The starting design is a 79-residue minibinder that lays three β-strands and their neighbouring loops against a largely helical patch of its target, a tail assembly protein (possibly one domain of it).

Target sequence: MIITTKDLQPVSYCARGARRWFAEHGLDWSKFVFEGLPEEDILATGDPMAIKLVEEARRRAAEEDK

Starting binder: QTEIYRNGEAEVDGLRLTLIEATVDSDNRAVATVLIHDTGDIVDGVVVFADVDDAYVAVRFTHRGRTYDVEFDDVEVIQ

Co-folded model of the target and the binder:
């Protein structure tokens, strides 16, 4: 599943300082902001915030199917 | 709850750009106007992401059939 900046808005922690969080964990911010990243890349950080972000993205995808 | 961003400068694929204005509305689409110094053209684009606290705007625009992704740092924020 591709995670994008749309998934940041509902997770208020990530909305502020998200660019810094990506840099701190070696994630490509430019790719994320313009293309998105596979959830596997985000989860590979091992950070609890990565789990929150992916879970919110999964929730939104399920909501859009309705 | 409109945020306005101005006067950022950036370069992408050899194009020298100024962010004339980006307007981000919480209920609507986010739009930007970009000056391309090399040609003098003013083009419209979309704001892909913006952060008031970081003075940052990421913009996507199309010019002469090609799509560009560009980040503007240290922009002027007007509320």
């Amino acid at each position: 599943m591709i995670i994008t900046t749309k998934d940041l808005q509902p997770v208020s922690y990530c909305a502020r300082g998200a660019r810094r969080w990506f840099a701190e964990h070696g994630l490509d911010w430019s790719k994320f902001v313009f293309e998105g990243l596979p959830e596997e890349d985000i989860l590979a950080t091992g950070d609890p915030m990565a789990i929150k972000l992916v879970e919110e993205a999964r929730r939104r995808a399920a909501e859009e199917d309705k | 709850q409109t945020e306005i961003y101005r006067n950022g400068e950036a370069e992408v694929d050899g194009l020298r750009l100024t962010l004339i204005e980006a307007t981000v509305d919480s209920d609507n689409r986010a739009v930007a106007t970009v000056l391309i110094h090399d040609t003098g053209d003013i083009v419209d684009g979309v704001v892909v992401f913006a952060d008031v606290d970081d003075a940052y705007v990421a913009v996507r625009f199309t010019h002469r059939g090609r799509t560009y992704d560009v980040e503007f740092d240290d922009v002027e924020v007007i509320q």

All structures and outcomes described here are computed predictions, not laboratory measurements.

The binder's Phe49 rests against target Thr5, Leu8, Trp29 and Val33, while its Tyr56 touches target Arg19 and Trp29 and hydrogen-bonds to the latter. Binder Val48, Ala58, Asp69 and Glu71 surround target Phe34, whose backbone hydrogen-bonds to binder Arg60. The binder's Glu71 also hydrogen-bonds to target Ser30, and its Asp54 and Asp73 form salt bridges with target Arg19.

Each mutant is made from the reference, the best binder so far, and compared with it.

## Mutant 1

What do V48A, D51N, D69P and E71L do together? Predicted affinity decreases sharply, and no reliable pose emerges. Three of these positions contact target Phe34 in the reference. Alanine offers less surface, leucine cannot keep the hydrogen bond to target Ser30, and proline may distort the strand.

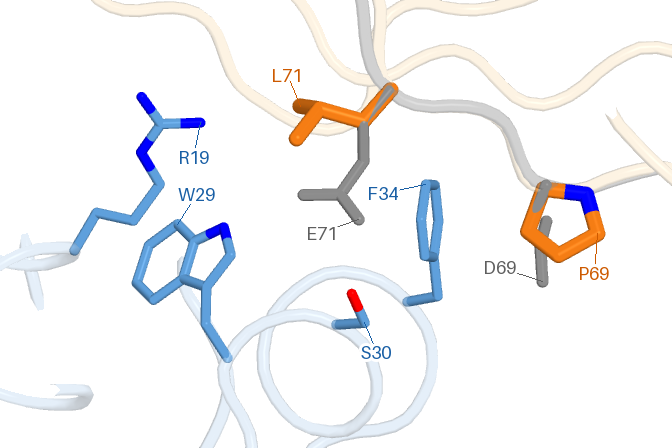
E71L and D69P overlaid on the reference pose near target Ser30 and Phe34, with old side chains gray, new ones orange and target residues blue. The close-ups each come from a single predicted structure, whose polar contacts are dashed; the text goes by what most predictions agree on, which may be fewer bonds.

## Mutant 2

How does the binder fare with I4R, D54I and D69N? Predicted affinity increases greatly, and this mutant becomes the reference.

Binder residue 54 trades its salt bridge for packing against target Ala15 and Arg16, while binder Asp73 still pairs with target Arg19. Isoleucine plausibly suits alanine's methyl group and the hydrocarbon stretch of arginine. Binder Arg4 makes no lasting contact and Asn69 stays on target Phe34, so D54I is the likeliest contributor, though it is not tested alone.

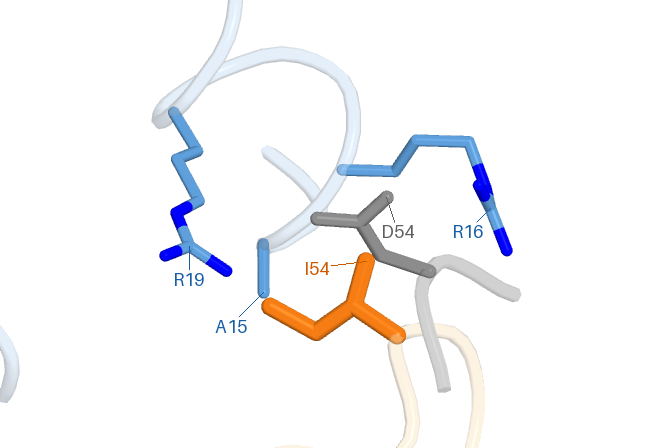
D54I beside target Ala15, Arg16 and Arg19.

## Mutant 3

What follows from Y56L, N69Q and E71Q? They are predicted to impair binding severely, leaving the binder's placement uncertain. Leucine lacks the ring and hydroxyl with which binder Tyr56 can engage target Arg19 and Trp29, although the two changes beside target Phe34 could also matter.

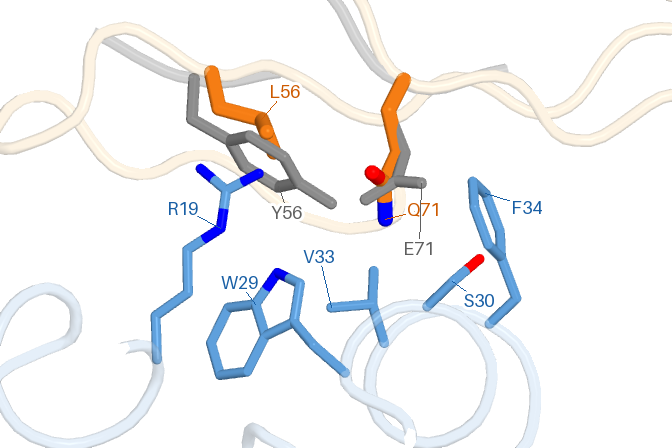
E71Q and Y56L overlaid on the reference pose near target Arg19, Trp29, Ser30 and Phe34.

## Mutant 4

Do R4T, V52E, D53E and I54D help or hurt? Predicted affinity decreases steeply. Binder Asp54 regains the salt bridge to target Arg19, but binder residues 49, 51 and 54 all leave target Ala15, and residue 53 loses its backbone hydrogen bond to target Arg16. The salt bridge seems a poor substitute for a closely fitting loop.

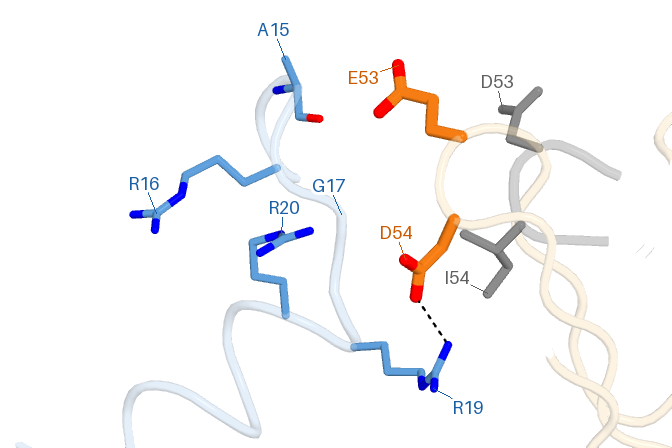
I54D and D53E beside target Ala15, Arg16 and Arg19.

## Mutant 5

What happens with V48F, F49Y and D51N? The set is predicted to impair binding strongly, and the complex has no dependable pose. In the reference, binder Val48 and Phe49 meet a mostly nonpolar surface around target Val33, which may lack room for an extra ring or hydroxyl.

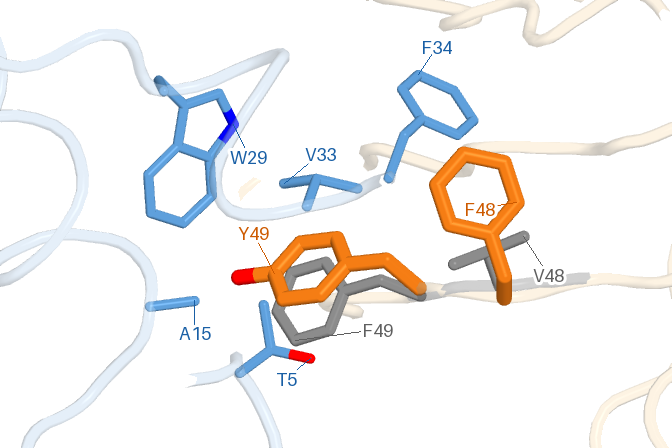
F49Y and V48F superimposed on the reference pose near target Trp29, Val33 and Phe34.

## Mutant 6

How do V48E, I54L, Y56F and D73E compare with the reference? Predicted affinity decreases. Binder Leu54 keeps the loop's packing and Glu73 keeps the salt bridge. However, binder residue 48 loses target Val33, and residue 56 loses its hydrogen bond to target Trp29. Either loss could account for the decline.

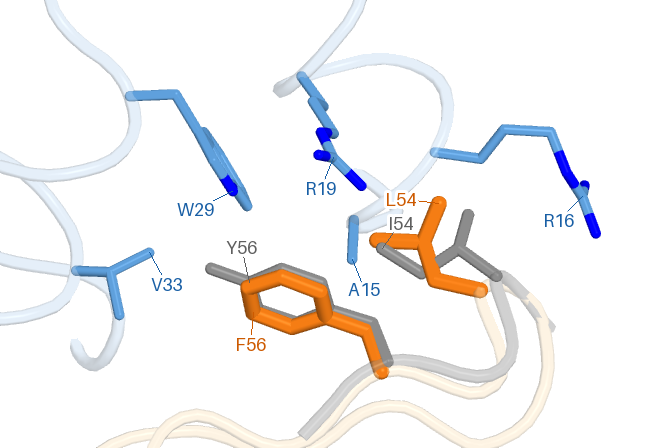
I54L and Y56F beside target Ala15, Arg16, Arg19 and Trp29.

## Mutant 7

Where do F49Y, D53R, I54V and N69H lead? To a large decrease in predicted affinity. Binder Tyr49 loses target Ala15 and Val33, the binder's loop shifts toward target Cys14, and its Glu71 leaves target Ser30 for Arg19. The interface appears to slide, and the new contacts seem not to repay those lost.

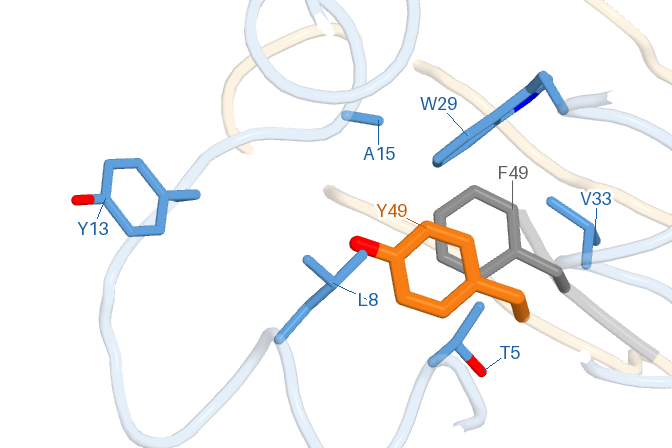
F49Y among target Thr5, Ala15, Trp29 and Val33.

## Mutant 8

What is the effect of F49E, Y56A and N69Q? They are predicted to impair binding heavily, and no clear pose results. Two aromatic rings disappear from the interface. Glutamate in place of binder Phe49 would also put a charge against target Trp29 and Val33, where shedding its water is probably costly.

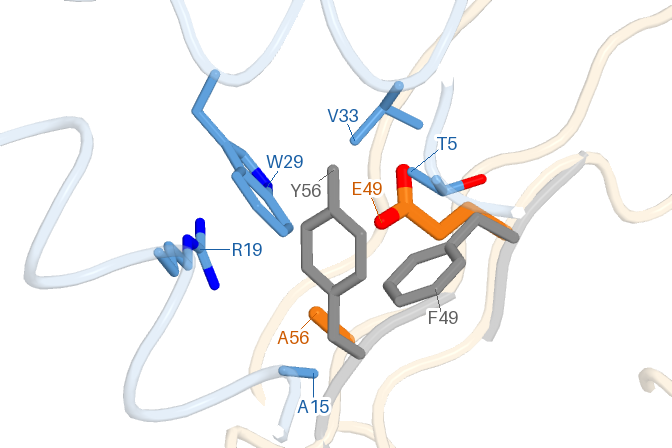
F49E and Y56A overlaid on the reference pose near target Arg19, Trp29 and Val33.

## Mutant 9

How does the interface take F49L, A58F and D73Y? Predicted affinity decreases sharply, with the pose unresolved. Leucine may underfill the space of binder Phe49, a ring replacing binder Ala58 may crowd target Phe34, and tyrosine cannot form the salt bridge to target Arg19.

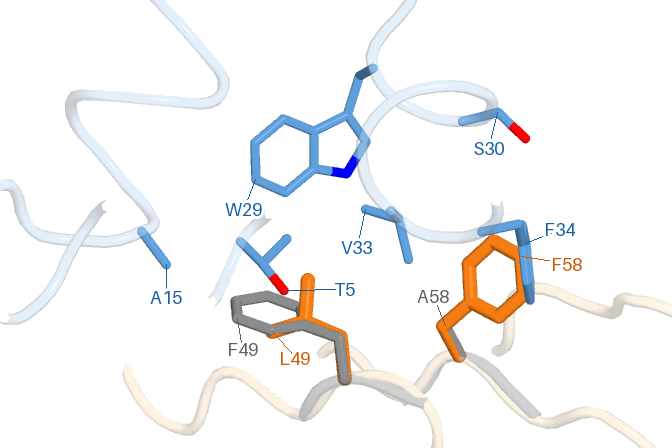
F49L and A58F superimposed on the reference pose near target Trp29, Val33 and Phe34.

## Mutant 10

What comes of E3I, A55R, V70A and D74P? They are predicted to improve binding, and all four pass into the new reference.

Binder residue 70 only grazes target Phe34, before and after, and the other three make no stable target contact. Elsewhere, binder Ile54 gains target Arg19, while binder Tyr56 moves its packing from target Arg19 to Val33. An indirect effect on the binder's shape is possible, but the contacts do not explain the gain.

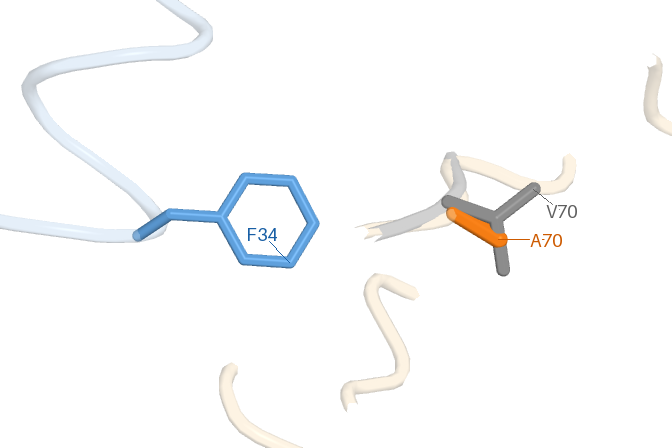
V70A beside target Phe34.

## Mutant 11

What do D27E, I54D and N69E bring? Predicted affinity decreases greatly. Binder residue 54 again swaps its packing for a salt bridge to target Arg19, and binder Glu69 sits near the like charge of target Glu35. Both are plausible penalties, whereas binder Glu27 has no lasting contact with the target.

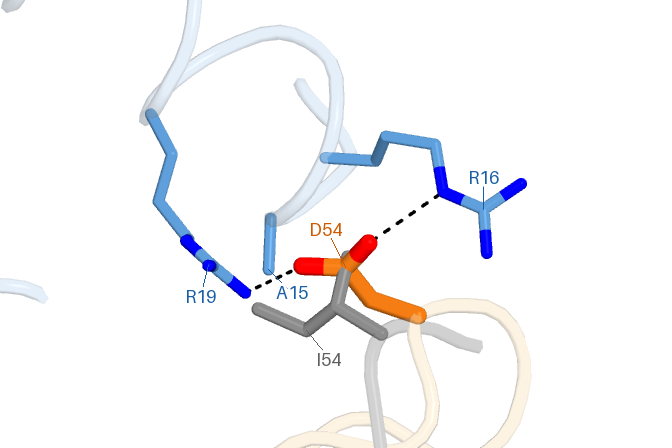
I54D beside target Ala15, Arg16 and Arg19.

## Mutant 12

How do V48A, Y56H, N69G and A70L turn out? This combination is predicted to impair binding severely and yields no trustworthy pose. Smaller side chains at binder positions 48, 56 and 69 would cover less of target Val33 and Phe34, and glycine may loosen the strand.

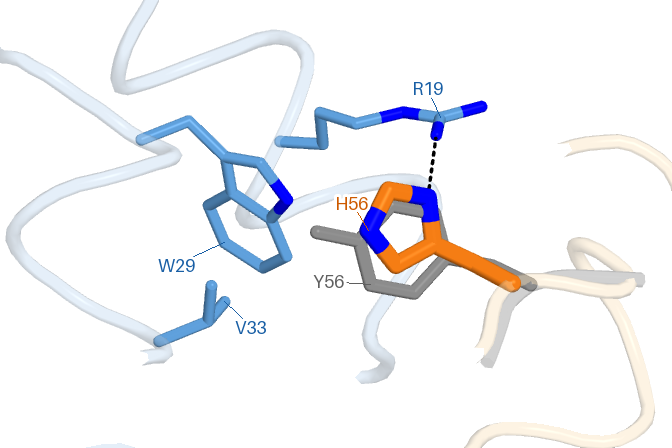
Y56H near target Arg19, Trp29 and Val33.

## Mutant 13

What if the binder carries F49R, D51P, I54Y and Y56F? Predicted affinity decreases steeply, and the new contacts cannot be assigned. The reference's Phe49, Asp51 and Ile54 all touch target Ala15, so replacing them together probably disrupts that shared fit.

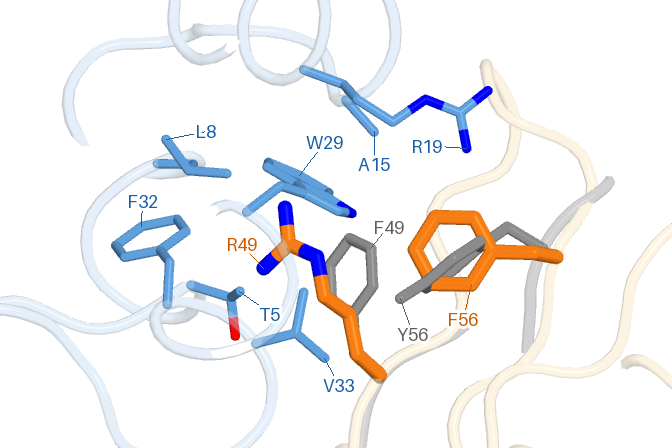
F49R and Y56F overlaid on the reference pose near target Ala15, Trp29 and Val33.

## Mutant 14

Which way do F49L, D53Y, I54Q and N69E move predicted affinity? It decreases greatly, with no settled pose. Tyrosine forfeits the salt bridge that binder Asp53 makes to target Arg16 in this reference. The mutant also loses the ring of binder Phe49 and makes position 54 polar, so several causes are possible.

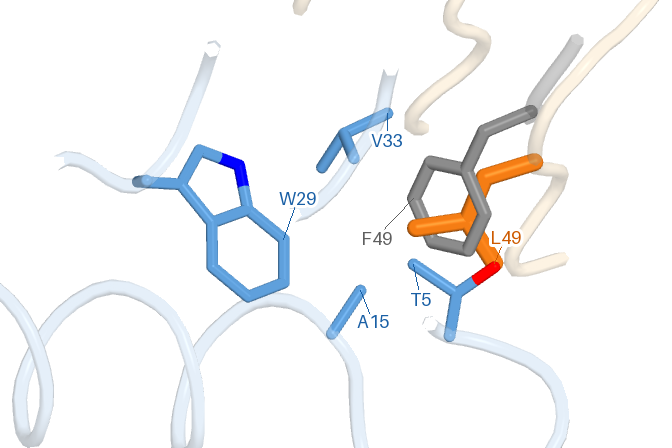
F49L among target Thr5, Ala15, Trp29 and Val33.

## Mutant 15

What results from I54K, N69P, E71Y and D73S? They are predicted to impair binding strongly, and the binder cannot be reliably placed. Lysine would bring positive charge toward target Arg16 and Arg19 just as serine removes the latter's acidic partner. Proline and tyrosine may also disturb the fit around target Phe34.

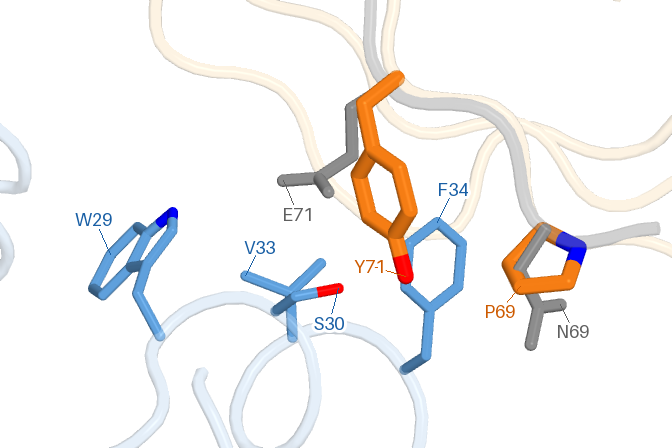
E71Y and N69P superimposed on the reference pose near target Ser30 and Phe34.

## Mutant 16

How does the design respond to V48M, F49H, V59M and E71S? Its predicted affinity decreases sharply, leaving the pose in doubt. Histidine is more polar than binder Phe49 and probably suits that site less, while serine may be too short to reach target Ser30 and Phe34.

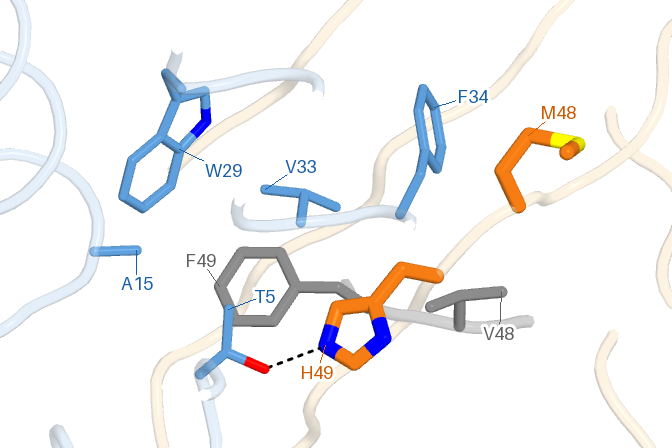
F49H and V48M near target Trp29, Val33 and Phe34.

## Mutant 17

What about D51N, A70P, E71D and D73W? These mutations are predicted to impair binding heavily, with no convincing pose. Tryptophan removes the charge that pairs with target Arg19, aspartate shortens the reach toward target Ser30, and proline may break the strand's backbone hydrogen bonding.

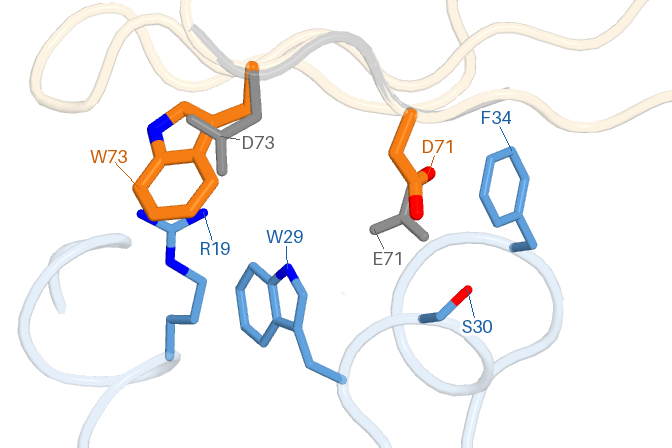
E71D and D73W overlaid on the reference pose near target Arg19, Ser30 and Phe34.

## What the predictions favor

The best design is mutant 10, whose predicted affinity is far above that of the start. It carries I4R, D54I and D69N together with E3I, A55R, V70A and D74P.

Final binder: QTIRYRNGEAEVDGLRLTLIEATVDSDNRAVATVLIHDTGDIVDGVVVFADVDIRYVAVRFTHRGRTYNAEFDPVEVIQ

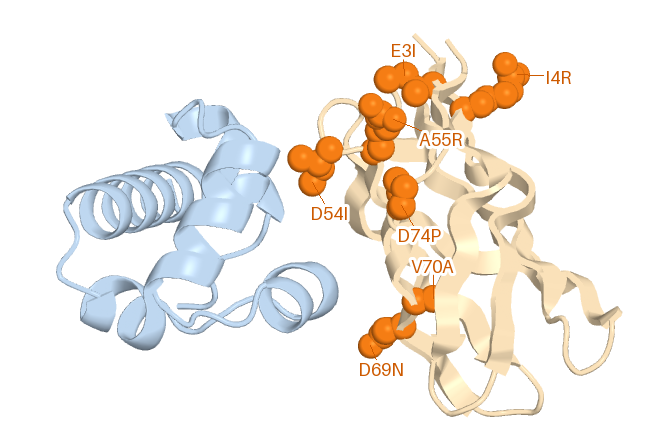
The final complex, with the target pale blue, the binder pale orange and side chains that differ from the start as orange spheres.

Because every mutant combines several mutations, the preferences of single positions are inferences. The predictions favor a nonpolar centre, with binder Phe49 against target Thr5, Ala15, Trp29 and Val33, binder Tyr56 beside target Val33, and the binder's compact Val48 and Ala58 and neutral Asn69 on target Phe34. The best-supported preference is at binder position 54, where isoleucine packed against target Ala15, Arg16 and Arg19 is favored over a salt-bridging aspartate.

Around this centre, the favored design keeps its polar partners: binder Asp53 and Asp73 for target Arg16 and Arg19, binder Glu71 for target Ser30, and binder Arg60 for the backbone of target Phe34. On the binder, the predictions argue against replacing Phe49, Tyr56, Glu71 or Asp73, placing charge at positions 48 or 54, using glutamate at 69, and putting proline within the contacting strands.